# Side-chain replacements in a nanobody against an XRE family regulator

The target was an XRE family transcriptional regulator from Bacillota.

Target sequence: MNRIHMELVQTIYDYGEYYWMIDGRPIVRYLNEAVSAGACPRLEVFGSLEGLLPAWTGELVWKAENRFIWEMVDSSEDLNVPVLVCEDDCDLSCIVIMAKIRKEPDTVYWDSLGVLSLENQDFRMEKQSGILCLEAYSDQDWEEYGDNIACEQFDSPEYRKWVSEHWDEELIRRRRNYTKPYMQREENITWICSPLWQFERKEYERMVEDYRKVYEDRMGRD

Starting nanobody, numbered sequentially rather than by an antibody scheme: QVQLVESGGGLVQPGGSLRLSCAASGRHFAASEFNWVRQPPGKGLEWVSGISQFSGKKTYADSVEGRFTIIRDNDKKMVYLQMTSLKTEDTAVYYCAKGNIEYFFAGKGYEGQGTQVTVSS

Here is the predicted structure of the unmutated complex.
């Protein structure tokens, strides 16, 4: 069994942040070693990955993306889940490191770590996956929006007003409807390493609760 | 924190050329897409051109295709807009935007002051 816990670590940018420690080592060390060994030449041009921002601490620029990530963290499904993001942008639009997570009754597996491919994204489909996506409407959505904004063509005045006034809600709809399925397709991830880590379920859940306390504290200040 | 600084604007005659520059900070320049947007006098912002991460797939608005070229230099952390065959309707303040252009319009905002291009006879 591998060991996992959350630890406050001084970053290379001279501030502290909460990183996964796996068998006593920061997760970014495993990534740097694999990249240095040639696992993903595209990432070598970035230099050290030690400054990447943990995705579970509530520090992404868009509240919608923080909530979206926690929907995936809390899921009982086997999912590819974001764990680190670009510290320049602090969002899902740049570097996104994914963990392939399998959950069984007594054991949680982190099979692989990889980088999400942005090149395969279809931004036209993403734009249509928010308020314009009628197939995803709840009963409340139909009650609120009916035949108005949801029936309008892309770039309508109603659509532009929606985006300007409700970006956070638009963004989480797109993340659920387009981005989550995109992240689950293997062709959209370049796997950097496959450590096949195995965590005792209760220890893993304790680690998740530590991250949740940080996340809820940071999001609750709004 | 990423900062963007635009430069290279000026006054030119129709048919002239200019090269705009955008200096970007940050550690992961090569992993980011970049876009040029412009604001003509008294009008809203319009997208001009984009370049994807790494070696860069280039895209252009119909109104500038064939006349403008977007270029990135990952080593120098620079994005350029090479403009040729300039028209009076190209008169605008030009802004460099990092990331998906819809995030820019949705509230990531302008990160630079822009650079003025004026095309007049």
């Amino acid at each position: 069994m591998n060991r996992i816990h959350m630890e406050l670590v001084q970053t290379i940018y001279d501030y502290g942040e909460y990183y996964w420690m796996i068998d006593g080592r920061p997760i970014v060390r495993y990534l740097n070693e694999a990249v240095s060994a040639g696992a993903c030449p595209r990432l070598e041009v970035f230099g050290s990955l030690e400054g990447l921002l943990p995705a579970w601490t509530g520090e992404l620029v868009w509240k919608a993306e923080n909530r979206f990530i926690w929907e995936m963290v809390d899921s009982s499904e086997d999912l590819n889940v974001p764990v680190l993001v670009c510290e320049d942008d602090c969002d899902l639009s740049c570097i996104v490191i994914m963990a392939k997570i399998r959950k069984e009754p007594d054991t949680v597996y982190w099979d692989s770590l990889g980088v999400l491919s942005l090149e395969n994204q279809d931004f036209r489909m993403e734009k249509q996956s928010g308020i314009l996506c009628l197939e995803a409407y709840s009963d409340q959505d139909w009650e609120e929006y009916g035949d108005n904004i949801a029936c309008e063509q892309f770039d309508s005045p109603e659509y532009r007003k929606w985006v300007s006034e409700h970006w956070d809600e638009e963004l989480i709809r797109r993340r659920r409807n387009y981005t989550k399925p995109y992240m689950q397709r293997e062709e959209n991830i370049t796997w950097i390493c496959s450590p096949l880590w195995q965590f005792e379920r209760k220890e893993y859940e304790r680690m998740v609760e530590d991250y949740r306390k940080v996340y809820e504290d940071r999001m609750g200040r709004d | 924190q990423v900062q963007l600084v635009e430069s290279g604007g000026g006054l030119v005659q129709p048919g002239g050329s200019l090269r705009l520059s955008c200096a970007a900070s940050g550690r992961h320049f090569a992993a980011s897409e970049f876009n040029w947007v412009r604001q003509p006098p008294g009008k809203g912002l319009e997208w001009v051109s984009g370049i994807s991460q790494f070696s860069g797939k280039k895209t252009y608005a119909d109104s500038v295709e064939g006349r403008f070229t977007i270029i990135r230099d990952n080593d120098k952390k620079m994005v350029y807009l090479q403009m040729t065959s300039l028209k009076t309707e190209d008169t605008a303040v030009y802004y460099c935007a990092k990331g998906n252009i819809e995030y820019f319009f949705a509230g990531k905002g302008y990160e630079g002051q822009g650079t003025q291009v004026t095309v007049s006879s």

None of these nanobodies was made or assayed, and all structures and effects on binding are predictions.

## The binding loops and the target surface

Trial 1, K108N in the binder's CDR3, was predicted to be neutral. Lys108 had rested against the target's Trp62, and asparagine kept that contact while also reaching Val61. Neither the length nor the charge of lysine seemed necessary. The starting design remained the template, the best design so far, on which each replacement was made and against which it was judged.

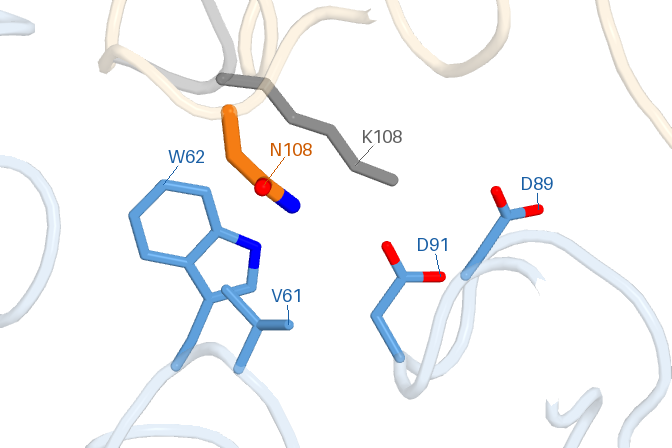
K108N near target Val61 and Trp62, with the old side chain in gray, the new one in orange and target residues in blue. Dashes in these pictures mark polar contacts in a single prediction; only those that persist from model to model count as bonds in the text.

In trial 2, R27F in CDR1 was predicted to be strongly deleterious. Arg27 had lain against the target's Tyr13 and hydrogen-bonded to it, formed a salt bridge with Glu87, and made a backbone hydrogen bond to Asp88. A phenyl ring offers neither charge nor hydrogen-bonding groups, which may explain the loss, but the variant could not be placed reliably on the target.

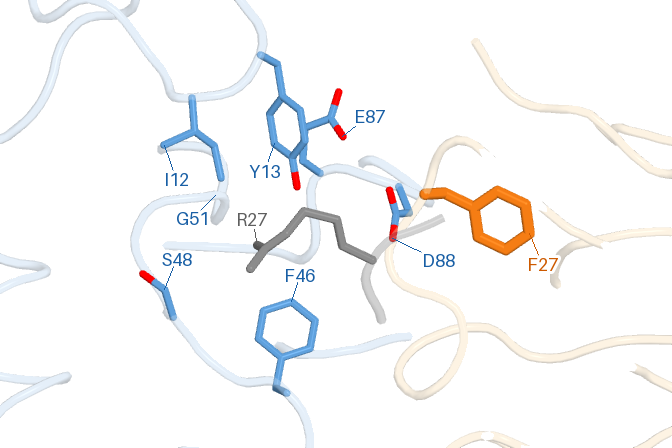
R27F with target Tyr13, Glu87 and Asp88.

The CDR2 replacement F54Y, in trial 3, was predicted to be beneficial and entered the template. Both rings lay against Arg42 and Phe46 in a helical part of the target. A hydroxyl may suit the polar surroundings of an arginine, but the unchanged contacts did not explain the gain.

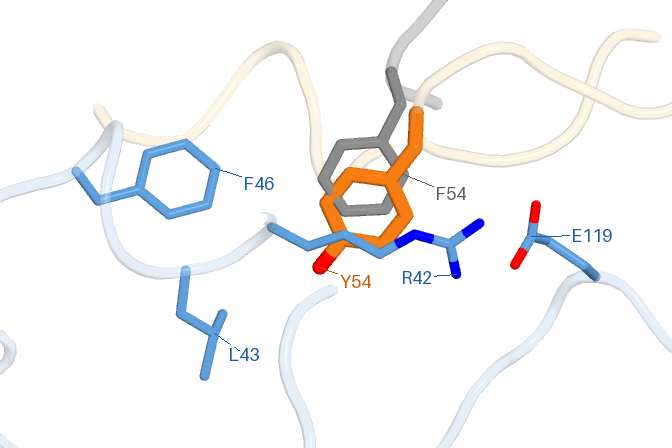
F54Y beside target Arg42 and Phe46.

Trial 4 introduced K108I, and the predicted effect was severely deleterious. In the new template, Lys108 touched the target's Val61 and Trp62; with isoleucine, no dependable model of the complex emerged. Since asparagine had been tolerated, the position may need a polar side chain, or one without branching next to the backbone, despite its hydrophobic neighbors.

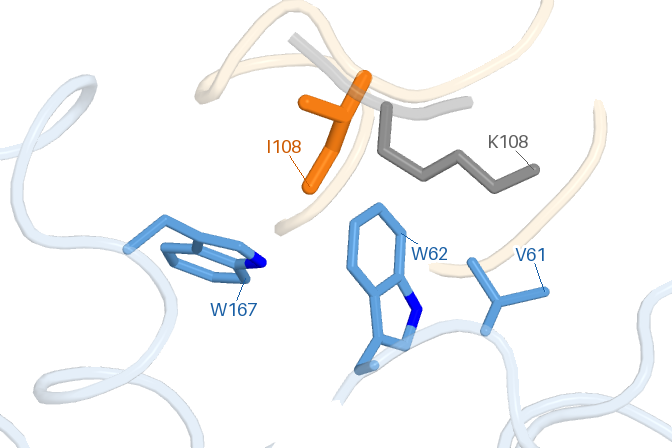
K108I near target Val61, Trp62 and Trp167.

Q53W in CDR2, trial 5, was predicted to be highly deleterious. Gln53 had fitted against the target's Leu118 and hydrogen-bonded to its backbone, whereas tryptophan only grazed Arg42 and Cys94. Binder Tyr54 gained contact with target Glu119, and binder Glu102 lost contact with target Phe123. The indole was probably unable to fit where the slender amide had reached the main chain.

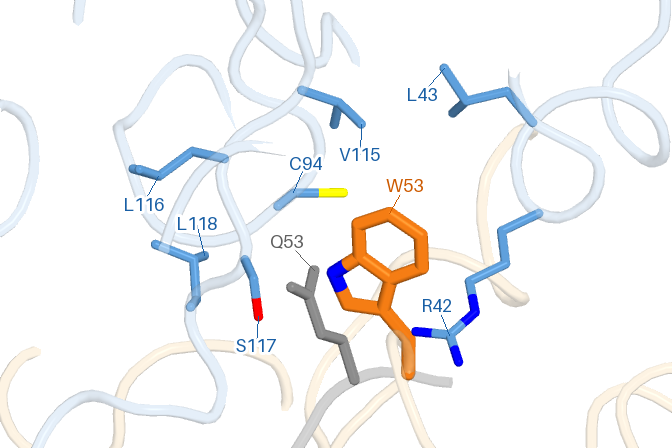
Q53W among target Arg42, Cys94 and Leu118.

## CDR3 around the target's Trp62 and Trp167

For trial 6, the charge reversal E102K was predicted to be strongly deleterious. Glu102 had contacted the target's Phe123 and Trp167 and formed a salt bridge with Arg174. Repulsion between lysine and that arginine is a plausible cause, although the modelled complex was too uncertain to show it.

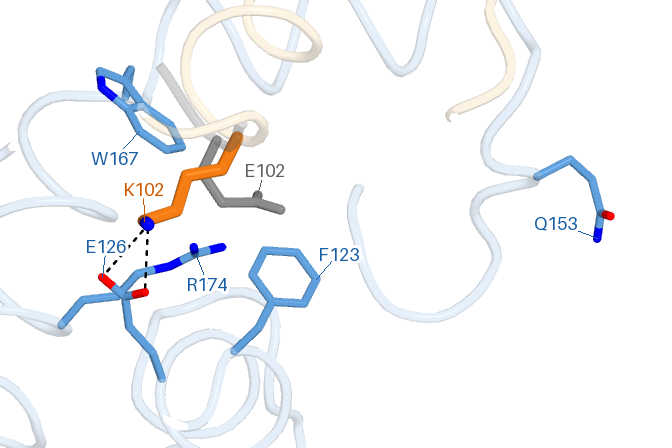
E102K with target Phe123, Trp167 and Arg174.

Trial 7, Y110F at the end of CDR3, had a neutral predicted effect and was not retained. Tyr110 had only brushed the target's Asp89, and phenylalanine made no consistent contact. Binder Glu102 and Lys108 lost touch with target Phe123 and Val61, respectively, suggesting that these contacts, like the hydroxyl, contributed little.

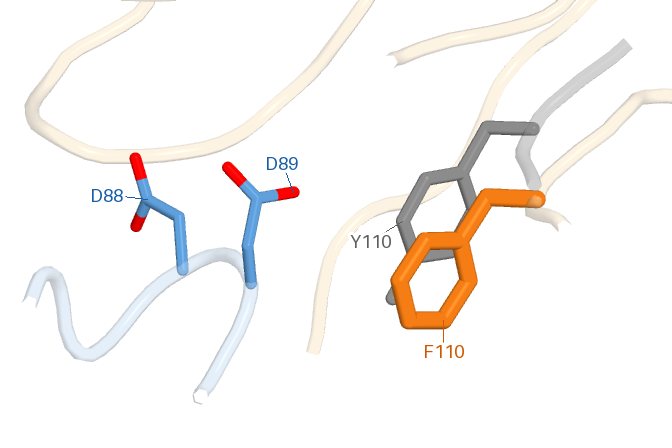
Y110F near target Asp88 and Asp89.

With F104H in trial 8, the prediction was neutral, and the template stood. Neither ring engaged the target steadily, which probably accounts for the tolerance. Elsewhere, hydrogen bonds appeared from binder Ser55 to target Glu119 and from binder Tyr110 to the backbone of target Asp88, while binder Tyr103 parted from target Asp91.

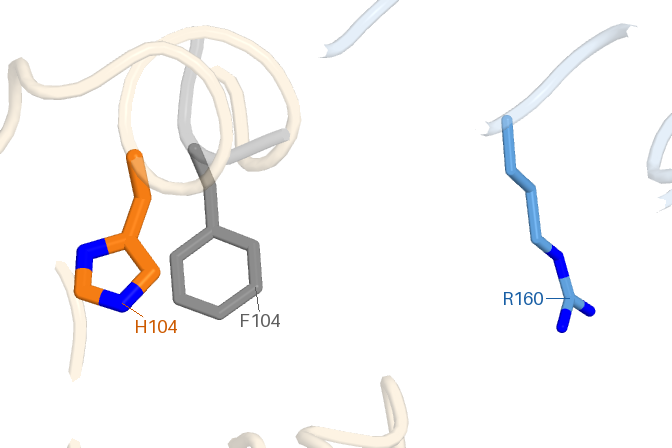
F104H with target Arg160.

Y103W, in trial 9, was predicted to be deleterious. Tyr103 had nestled against the target's Trp62, Asp91 and Trp167 while hydrogen-bonding to Glu65 and Arg175. Tryptophan kept only the Trp62 and Asp91 contacts. In addition, binder Arg27 lost its salt bridge to target Glu87, though binder Lys98 gained packing against target Asp89. The site appeared to favor a ring tipped with a hydroxyl, which can both donate and accept hydrogen bonds, over a larger aromatic surface.

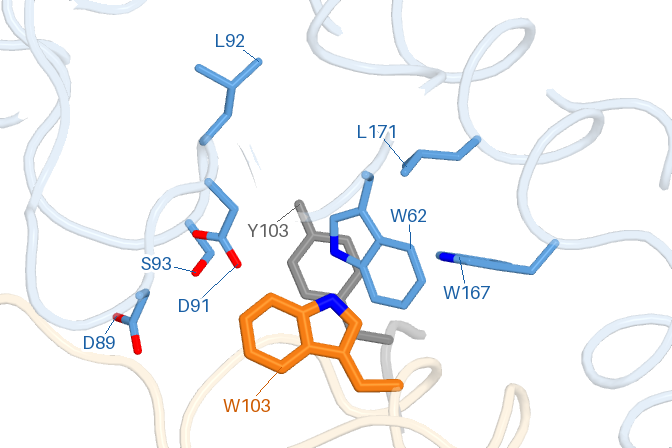
Y103W among target Trp62, Asp91 and Trp167.

## CDR1, CDR2 and the target's loops

Trial 10 made the replacement R27Y, which was predicted to be neutral, so arginine stayed. Tyrosine gave up the hydrogen bond to target Tyr13 and the salt bridge to Glu87, but lay against Tyr13, Glu87 and Asp88 and preserved the backbone bond to Asp88. Binder Tyr110 also gained a hydrogen bond to that aspartate's backbone. Positive charge was thus apparently dispensable. The contrast with phenylalanine suggests that a polar tip matters beside this acidic loop, although no hydrogen bond was seen for the new hydroxyl.

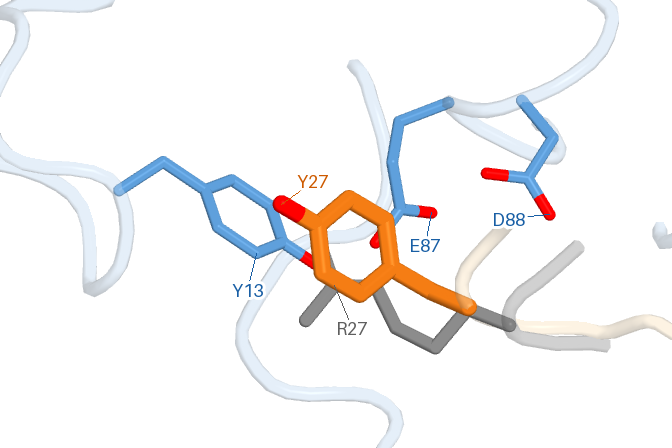
R27Y with target Tyr13, Glu87 and Asp88.

In trial 11, E33I in CDR1 was predicted to be beneficial, and it joined Tyr54 in the template. Glu33 had had no stable partner, whereas isoleucine settled against the target's Leu118. Exchanging an unpaired charge for a hydrophobic contact probably made this patch easier to bury. Binder Lys108 lost contact with target Val61 at no evident cost.

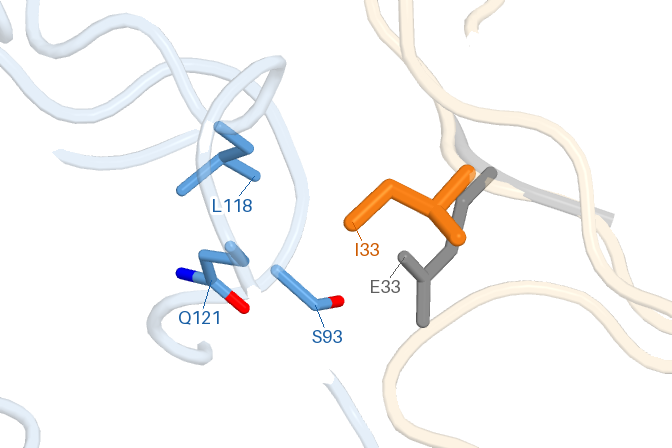
E33I near target Ser93, Leu118 and Gln121.

The prediction for trial 12, R27I, was strongly deleterious. Arginine's packing and hydrogen bond with target Tyr13 vanished, as did the backbone bond to Asp88, which isoleucine merely skimmed. A new contact between binder His28 and target Asp88 did not compensate. Short, branched and nonpolar, isoleucine seemed to lack both the reach and the polar end shared by arginine and tyrosine.

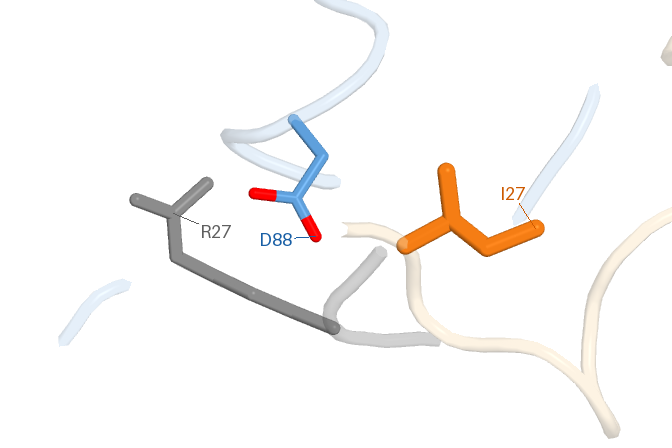
R27I near target Asp88, with the old binder superimposed on the new pose.

Trial 13, Q53I, was predicted to be severely deleterious. In this template, Gln53 hydrogen-bonded to the backbones of the target's Cys94 and Leu118. Isoleucine still touched Leu118 but could form neither bond. Among other shifts, binder His28 traded packing against target Phe46 for a hydrogen bond to its backbone. Together with Q53W, this suggested that hydrophobic contact could not stand in for the amide, even beside the same leucine that had suited binder Ile33.

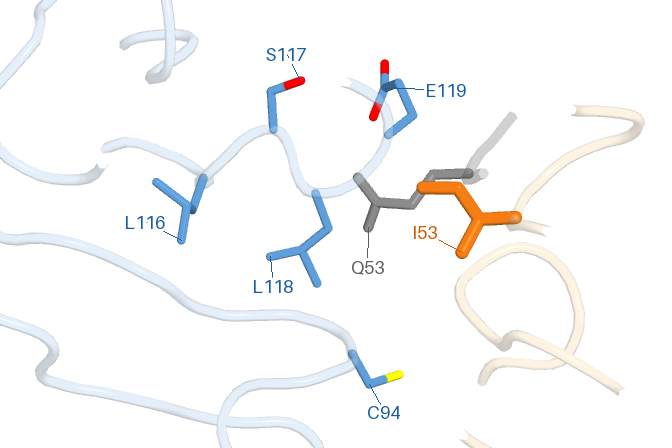
Q53I with target Cys94, Ser117 and Leu118.

K58T, on the flank of CDR2, was predicted to be neutral in trial 14 and was not carried forward. Neither lysine nor threonine made a lasting contact with the target, consistent with a position outside the interface.

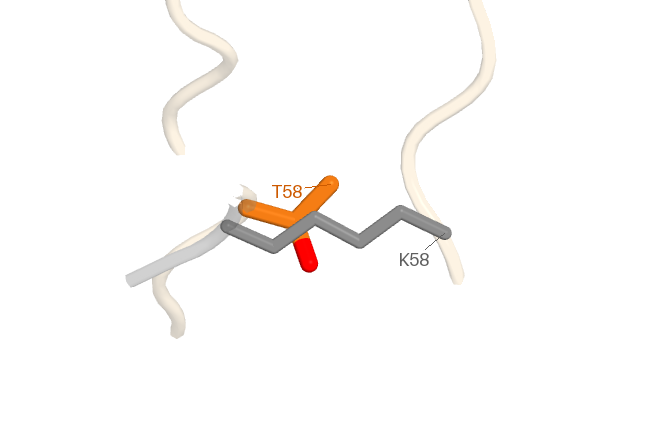
K58T, with no target residue close enough to be drawn.

## The center of CDR3 and the flank of CDR2

Trial 15 placed N100Y in CDR3, with a beneficial predicted effect, and the variant became the template. Asn100 had made only glancing contact with the target's Ser93, Glu126 and Arg175. Tyrosine fitted against Leu92, Ser93, Gln121 and Phe123, and hydrogen-bonded to Gln121 and the backbone of Leu92. It appeared to fill an underused space while satisfying the polar groups around it. Binder Tyr103 also gained packing against target Glu65, while binder Glu102 lost its salt bridge to target Arg174.

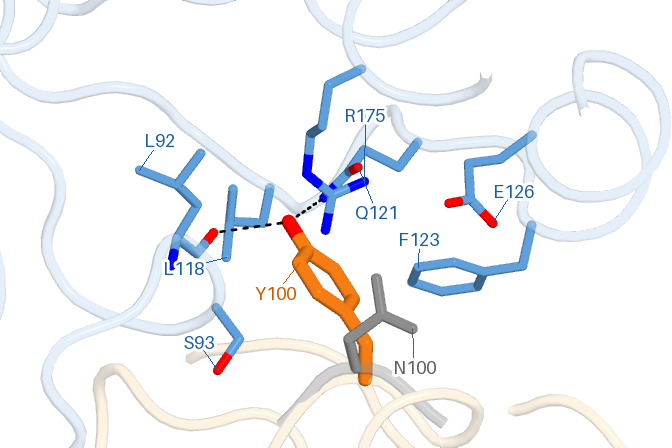
N100Y among target Leu92, Ser93, Gln121 and Phe123.

Repeated on this template in trial 16, K58T was again predicted to be neutral and was left out. Position 58 still had no steady partner. The salt bridge from binder Glu102 to target Arg174 returned, while binder Lys98 and Tyr103 lost packing against target Asp89 and Glu65, respectively, with no clear net effect.

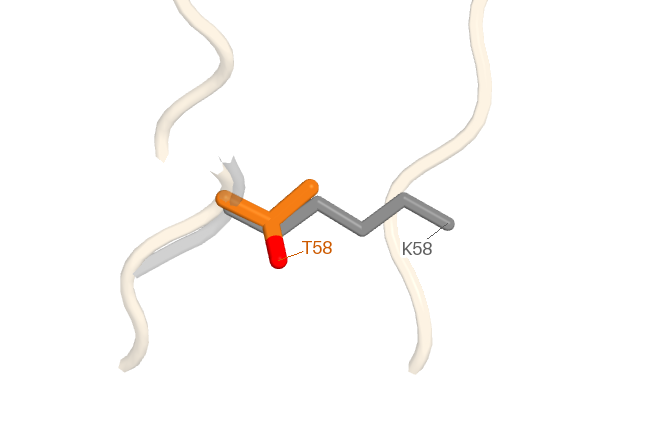
K58T, with no target residue within drawing distance.

In trial 17, E102W was predicted to be neutral, leaving the template unchanged. Glu102 had touched only the target's Trp167, whereas tryptophan spread across Lys127, Tyr159, Val163, Trp167 and Arg174. Binder Tyr103 lost its packing against target Glu65. The broader contact brought no predicted advantage, but its tolerance suggested that E102K had suffered more from adding a positive charge than from removing a negative one.

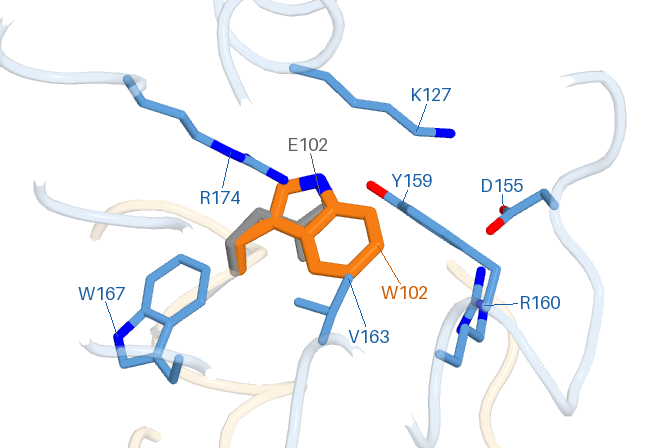
E102W with target Lys127, Tyr159, Val163, Trp167 and Arg174.

## The interface as a whole

The best design was the variant from trial 15, carrying E33I, F54Y and N100Y. It ranked far above the starting nanobody, and its interface was predicted with confidence.

Final sequence: QVQLVESGGGLVQPGGSLRLSCAASGRHFAASIFNWVRQPPGKGLEWVSGISQYSGKKTYADSVEGRFTIIRDNDKKMVYLQMTSLKTEDTAVYYCAKGYIEYFFAGKGYEGQGTQVTVSS

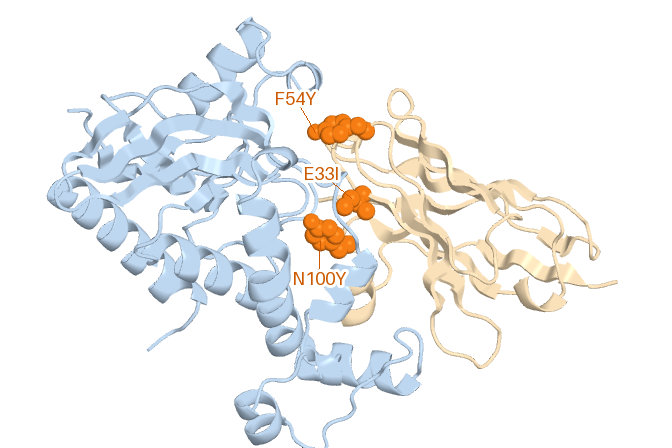
The whole final complex, with the target in pale blue, the binder in pale orange and the side chains changed by E33I, F54Y and N100Y as orange spheres.

The predictions favored a binder that combined close packing with well-placed polar groups. In CDR3, this meant tyrosine at 100, reaching the target's Leu92 and Gln121, and tyrosine at 103, bonding to its Glu65 and Arg175. Around target Leu118, they favored hydrophobic isoleucine at binder position 33 and glutamine at 53 to engage the target's backbone. Tyrosine was preferred to phenylalanine at 54, and position 27 called for a long side chain with a polar end, arginine or tyrosine, beside target Tyr13, Glu87 and Asp88.

Binder positions 58, 104 and 110 tolerated the replacements tried, as 108 did asparagine and 102 did tryptophan. The predictions argued against wholly nonpolar side chains at 27, isoleucine at 108, hydrophobic substitutes for Gln53, tryptophan at 103, and a positive charge at 102 facing the target's Arg174.